# Designing an antibody against a DUF5615 domain-containing protein

How can an antibody hold a surface that mixes acidic, basic and hydrophobic side chains? Burying a charge costs energy unless it finds a partner, and nonpolar groups must fit without crowding their neighbours. This site, on a bacterial DUF5615 domain-containing protein, poses both problems across helices, loops and a short stretch of strand.

Target sequence: MKVLLDVGVSPRLRRPLREQLGVVAVESAELHNWGSLRDDELLAAAKRGGFTAFVTTDKRMAAEQPHAPVAIIAVDHGTRAGLVAGAAGIAEAIRSTRPGEHRLVPIARVRR

Starting antibody Fv: VH: EVQLVQSGAEVKKPGDSLKISCKGSGYDVLKYYLGWVRQKPGKGLEWMGIIYPGDSFTRYSPSSLGQVSISVDKSISTAYLQWSSLKASDTAMYYCARRQELPRRGDNPSGKQYWGQGTLVTVSS VL: QSVLTQPPSVSAAPGQKVTISCSGSNSNNDFFGFSWYQQLPETAPKLLIYENNKRASGIPDRFSGSKSGTSATLGITGLQTGDEADYYCGTSHIKKPGRVFGTGTKVTVL

Predicted structure:
């Protein structure tokens, strides 16, 4: 299992997500300079890179890619604190979502 | 006014240790990848590695892995490139560079890239 | 390791046009997001072109970029004496982090 974090998903999710999923590679698209790719190019690159899941804040992308070669996990909130606090829910979505499927994961807003 | 300010030139001997610095200002240093690029005398540019200062995640080029260490001190917004034992072949100009701002679905609002002024490292007997 | 090959030098008179090629040795078209950098003597590199053909902020339109397959081209029209510098292409490889830089081209204004 290898997980890709989209641009806009804080790389600080890397460690909490690995704690939930075990021995798993979690990498950011920005590390690979993939932030400039079109959505279809990005998903194809993820598949070629051995990624099985893609975490993004772009809910539209998840709906528009019904046959994506990787599982798409859309989060409704991209803040560092929200993502870290929601890592267990994101990990569960990753475990239960197959390539060509997508899942929306609600992320609690950090209160004041 | 994003700025990357590097430490001054160094003259060293083979076997010496060295730590050079790159201080970022004018932006949130913890949120942007920072890369190191070297240029040996009379040669082109070579990517050495990259760090995410927010969590100290690093990745090295094959030629740099095990040869140099990249680190950050978050409290002073400063990244470092460090050798435990310099070689004559380490003689080069060293640049830090902040990665270009990420596009938003084919949109790149600044078109800017930020480089430090360079640190010349000379290693000779 | 992937290599981006550029001509070692090009030259032309003031006012003329030069082009600089940047070619990858990889036949499967894994390079994307070509950039071009100008390095004046004793200075840090300066971004001219990013994402194949977009000019960086403050770069005049006499600088242009294009991409075809695994190759990229920088064009400079209206050549000026201040354009005498080293020029590097840079790109990303889809499977590797970091930047891959070209071998560099010295532009000489005659």

Nothing here is measured; every structure and outcome is a computed prediction.

Antibody residues are marked heavy or light and numbered sequentially along each chain; unmarked residues belong to the target. Each design is compared with the parent, the best design so far.

## Heavy proline 103 to threonine, light glycine 98 to alanine

In the third binding loops, heavy Pro103 (CDR-H3) rests against Ser36, and the backbone of light Gly98 (CDR-L3) hydrogen-bonds to Asn33. In short, what is the expected effect of replacing both?

Binding is expected to diminish. Neither new residue holds a steady contact, and light Ser92 trades Asn33 for the His32 backbone. Proline and glycine may both help shape their loops.

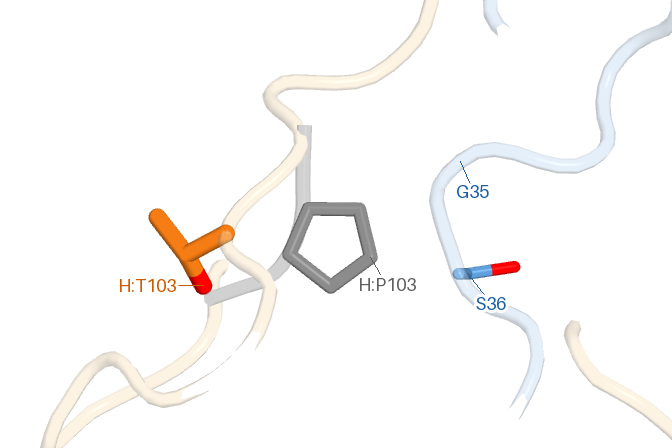
Heavy proline 103 to threonine near Gly35 and Ser36, with the old side chain gray, the new one orange and target residues blue. In every panel, a dashed line is a polar contact in that particular model; only those that persist from model to model count as bonds in the text.

## Heavy phenylalanine 57 to aspartate, light isoleucine 94 to glutamate

Heavy Phe57 (CDR-H2) lies against Arg14 and Leu31, and light Ile94 (CDR-L3) against Trp34, Ala45 and Arg48. Could two acids cost the antibody some grip?

Yes, the predicted grip loosens, and the parent stays. The acids form salt bridges with Arg14 and Arg48 respectively, but give up Leu31, Trp34 and Ala45. The ion pairs apparently cannot repay that lost packing.

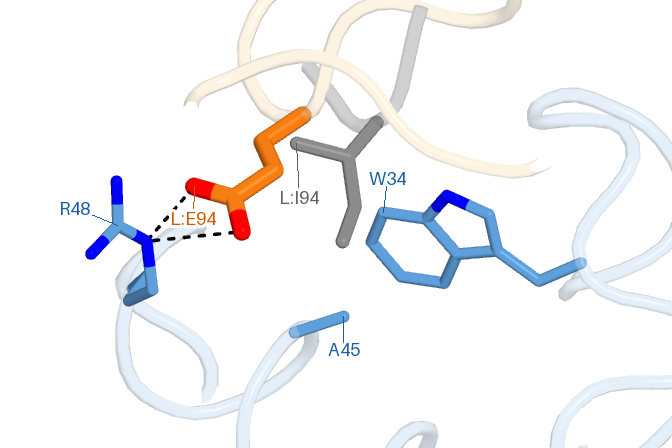
Light isoleucine 94 to glutamate beside Trp34, Ala45 and Arg48.

## Light aspartate 30 to glycine, light serine 92 to glycine

Light Asp30 (CDR-L1) pairs with Arg48, and light Ser92 (CDR-L3) hydrogen-bonds to Asn33. What do two glycines do to the strength of the complex?

They weaken it greatly in the prediction, leaving no reliable binding arrangement. Lost polar contacts or floppier loops could be responsible.

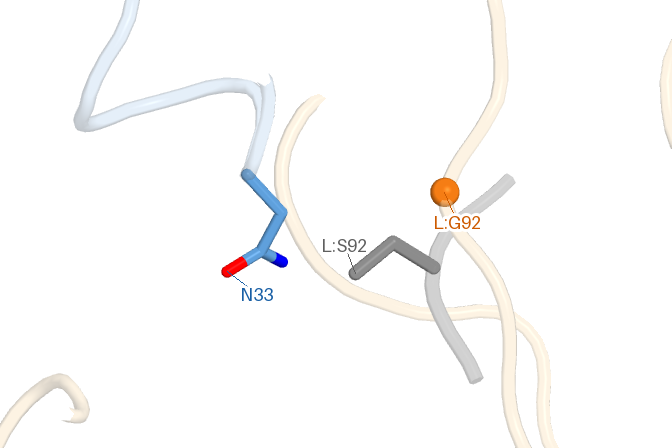
Light serine 92 to glycine beside Asn33.

## Light glycine 98 to tyrosine

Light Gly98 bonds to Asn33 through its backbone. How is this lone substitution expected to affect binding?

It is expected to diminish binding. The tyrosine finds no lasting contact, and light Ser92 again leaves Asn33 for His32. Since alanine accompanies the same shift, this turn probably has little tolerance for a side chain.

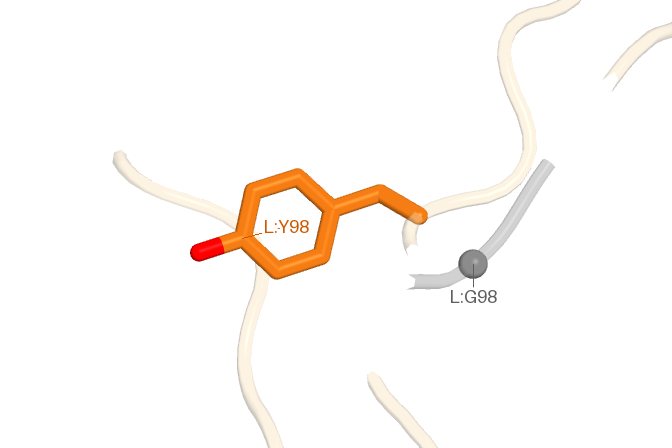
Light glycine 98 to tyrosine, with the old antibody laid onto the new pose and no target residue near enough to draw.

## Heavy tyrosine 33 to aspartate, heavy glycine 54 to leucine

Heavy Tyr33 (CDR-H1) hydrogen-bonds to Ser28 and covers Glu30 and Leu31; the backbone of heavy Gly54 (CDR-H2) bonds to Arg12. Could this pair loosen the hold?

Yes, the predicted hold loosens sharply, and no dependable pose emerges. Aspartate may repel Glu30, or leucine may distort its loop.

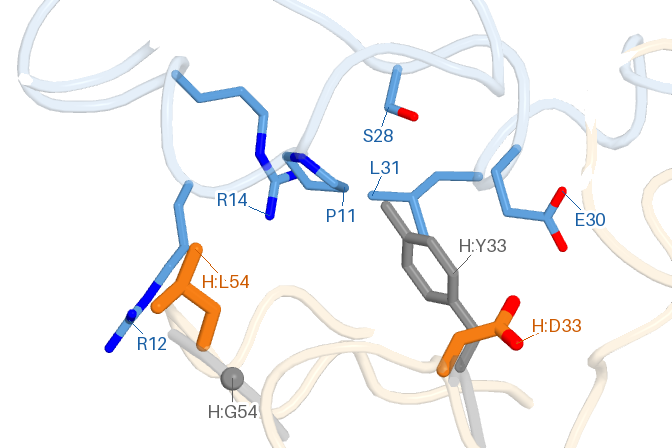
Heavy tyrosine 33 to aspartate and glycine 54 to leucine, with Pro11, Arg12, Arg14, Ser28, Glu30 and Leu31.

## Light isoleucine 94 to valine

Light Ile94 sits against Trp34, Ala45 and Arg48. What does removing one carbon do to the complex?

It strengthens the modelled complex, and this design becomes the parent. Valine keeps all three partners. Elsewhere, heavy Tyr33 gains packing on Pro11 and Ser28, while light Ser92 loses its Asn33 bond. The smaller side chain may let the antibody settle differently, though the contacts give no clear explanation.

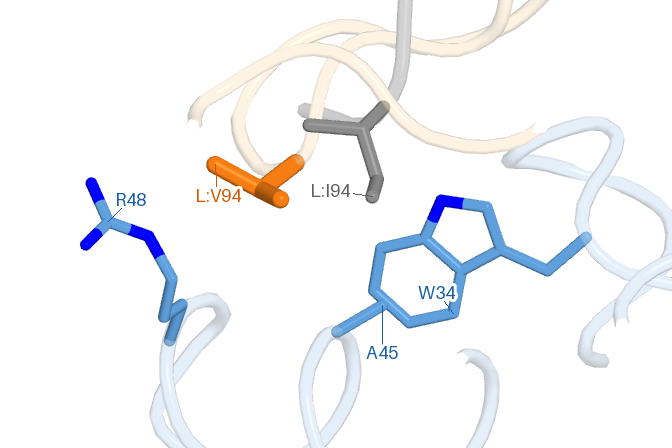
Light isoleucine 94 to valine beside Trp34, Ala45 and Arg48.

## Light proline 97 to valine, light arginine 99 to glutamate

In the parent's CDR-L3, light Pro97 only grazes Leu31, and light Arg99 leans on Asn33. What effect is expected from this pair?

Binding is expected to improve, and both substitutions carry forward. Valine packs against Leu31, while glutamate hardly reaches Asn33. Better hydrophobic contact is a plausible reason, but neither substitution is tested alone.

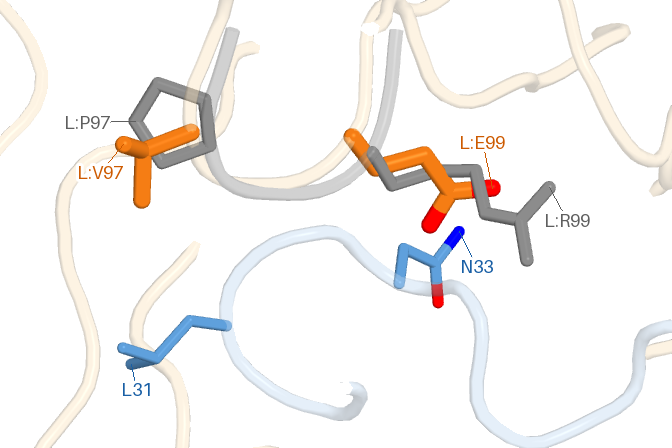
Light proline 97 to valine and arginine 99 to glutamate, with Leu31 and Asn33.

## Heavy phenylalanine 57 to glutamate, light phenylalanine 32 to valine

Heavy Phe57 contacts Arg14 and Leu31. Light Phe32 (CDR-L1) spreads over Leu37, Glu41, Ala44, Ala45 and Arg48. Could removing both rings cost some grip?

No, the predicted grip tightens, making this the parent. Glutamate forms salt bridges with Arg14, Arg15 and Arg18, heavy Asp55 also engages Arg15, and valine nestles against Trp34, Leu37 and Ala45. Glutamate's length may serve this basic helix better than the earlier aspartate, although the accompanying substitutions differ.

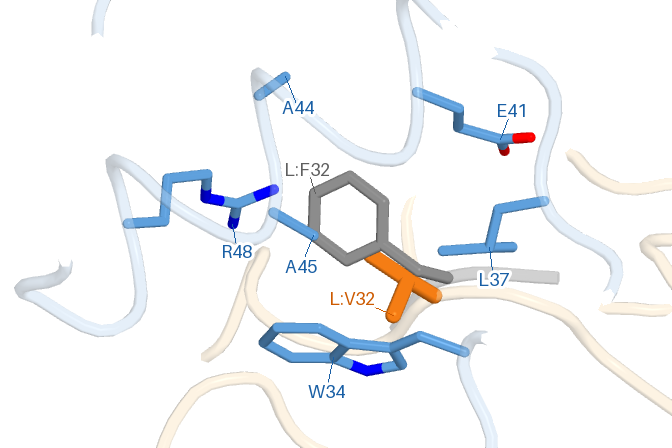
Light phenylalanine 32 to valine among Trp34, Leu37, Glu41, Ala44, Ala45 and Arg48.

## Heavy arginine 59 to methionine, light valine 94 to tryptophan

Heavy Arg59 (CDR-H2) pairs with Glu27 and touches Leu31. Light Val94 contacts Trp34, Ala45, Arg48 and Gly49. What happens to the strength of the complex?

Its predicted strength falls steeply, so the parent stays. Methionine keeps Leu31 but cannot form the salt bridge, and tryptophan loses Trp34 and Ala45, perhaps being too large to fit. Either loss could matter.

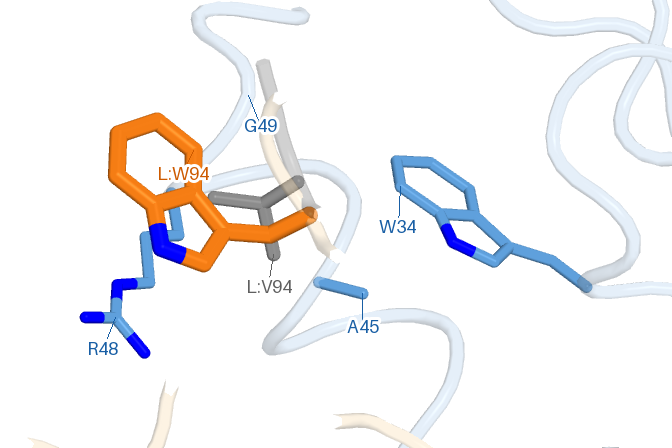
Light valine 94 to tryptophan with Trp34, Ala45, Arg48 and Gly49.

## Heavy tyrosine 52 to methionine, heavy aspartate 55 to serine

In CDR-H2, heavy Tyr52 covers Pro11 and Arg12, while heavy Asp55 pairs with Arg14 and Arg15. What is the expected effect on binding?

Binding is expected to diminish greatly. Methionine retains only Pro11, serine has no stable partner, and heavy Glu57 loses Arg18. The loop's hold on the basic helix seems to unravel.

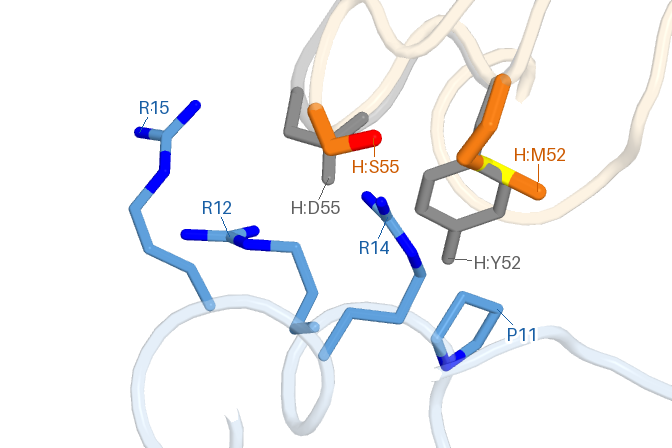
Heavy tyrosine 52 to methionine and aspartate 55 to serine, facing Pro11, Arg12, Arg14 and Arg15.

## Heavy arginine 104 to threonine, light aspartate 30 to isoleucine

Heavy Arg104 (CDR-H3) pairs with Asp6 and Asp39 and touches Leu42; light Asp30 pairs with Arg48. Could removing these charges cost some grip?

No, the predicted grip stays about the same, and the parent is kept. Threonine merely brushes Val7, and isoleucine Arg48. The contacts do not explain this tolerance, though salt bridges often gain little over contact with water.

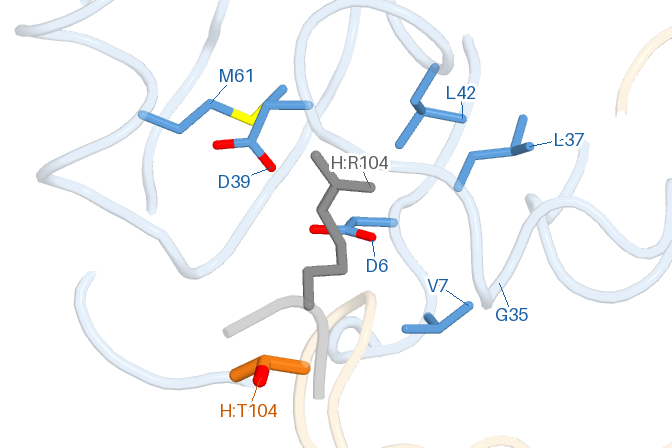
Heavy arginine 104 to threonine among Asp6, Val7, Gly35, Leu37, Asp39, Leu42 and Met61.

## Light glutamate 51 to tyrosine

Light Glu51 (CDR-L2) touches Ser36 and Leu37 and bonds to the Arg38 backbone, but lies near the like-charged Glu41. What does tyrosine do to the complex?

Nothing notable is predicted, so the parent stays. Tyrosine keeps the packing and hydrogen-bonds to Glu41 instead of Arg38. Relieved repulsion and exchanged bonds may roughly balance.

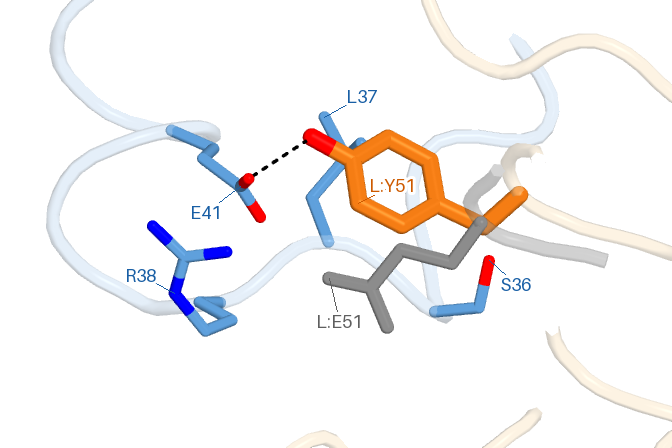
Light glutamate 51 to tyrosine with Ser36, Leu37, Arg38 and Glu41.

## Light glutamate 51 to methionine, light valine 94 to phenylalanine

Light Glu51 meets Ser36 through Arg38, and light Val94 meets Trp34, Ala45, Arg48 and Gly49. How is binding expected to respond?

Little change is expected, and neither substitution is kept. Methionine contacts only Leu37, while phenylalanine retains Ala45 and Arg48. Removing the repulsion with Glu41 might offset the lost contacts, or position 94 may simply tolerate a modest ring.

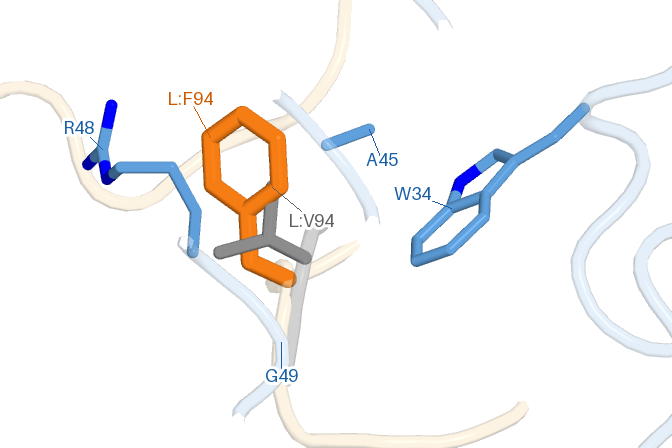
Light valine 94 to phenylalanine with Trp34, Ala45, Arg48 and Gly49.

## Heavy arginine 99 to isoleucine, heavy glutamine 100 to arginine

In CDR-H3, heavy Arg99 hydrogen-bonds to Asn33, and heavy Gln100 has no regular partner. Could moving the arginine along by one position cost some grip?

Yes, the predicted grip loosens markedly. Both new residues only skim Asn33, with isoleucine also grazing Glu30. The lost hydrogen bond or a reshaped loop may be the cause.

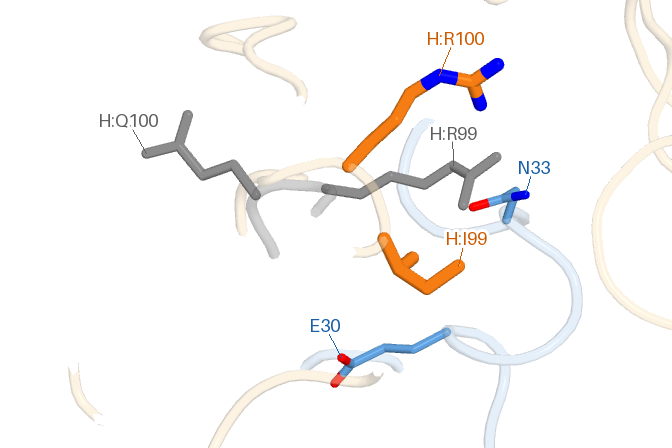
Heavy arginine 99 to isoleucine and glutamine 100 to arginine near Glu30 and Asn33.

## Light asparagine 29 to aspartate, light glutamate 99 to tyrosine

Light Asn29 (CDR-L1) makes a backbone hydrogen bond to Arg48, and light Glu99 scarcely meets Asn33. What does this pair do to the complex?

Predicted strength barely moves, and the parent stays. Aspartate loses the bond, light Asp30 gains packing on Arg48, and tyrosine remains marginal. Both positions appear peripheral.

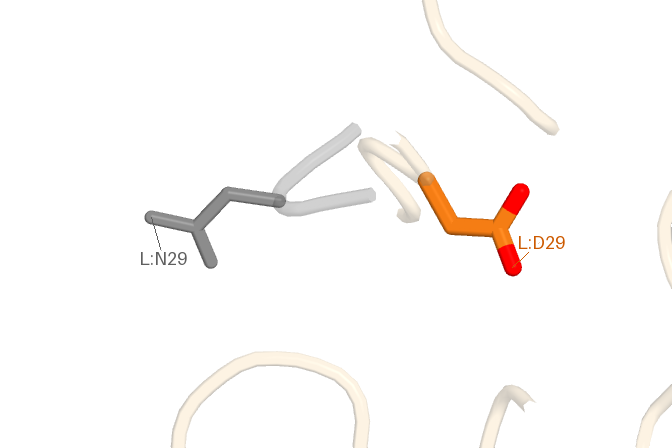
Light asparagine 29 to aspartate, with the old antibody laid onto the new pose and no target residue near enough to draw.

## What the target wants

The best design combines heavy Glu57 with light Val32, Val94, Val97 and Glu99. It is predicted to bind far better than the starting antibody, with a confidently modelled interface.

Final sequence: VH: EVQLVQSGAEVKKPGDSLKISCKGSGYDVLKYYLGWVRQKPGKGLEWMGIIYPGDSETRYSPSSLGQVSISVDKSISTAYLQWSSLKASDTAMYYCARRQELPRRGDNPSGKQYWGQGTLVTVSS VL: QSVLTQPPSVSAAPGQKVTISCSGSNSNNDFVGFSWYQQLPETAPKLLIYENNKRASGIPDRFSGSKSGTSATLGITGLQTGDEADYYCGTSHVKKVGEVFGTGTKVTVL

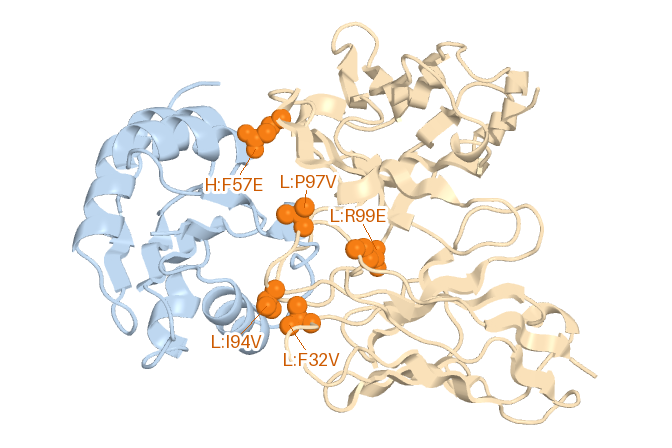
The final complex, with the target pale blue, the antibody pale orange and the changed side chains as orange spheres.

The predictions favor acids at heavy 55 and 57, facing Arg14, Arg15 and Arg18, with heavy Tyr33 and Tyr52 packing around Pro11. They favor keeping heavy Arg59 for Glu27 and heavy Arg99 for Asn33. Compact hydrophobic side chains suit light 32 and 94, against Trp34 and Ala45, and light 97, against Leu31. Much of this rests on paired substitutions; only light Val94 improves the prediction in isolation.

Heavy 104 and light 29, 30, 51 and 99 appear more forgiving. The predictions argue against replacing light Gly98 and, less certainly, against disturbing heavy Gly54, heavy Pro103 or light Ser92, or placing an acid or tryptophan at light 94.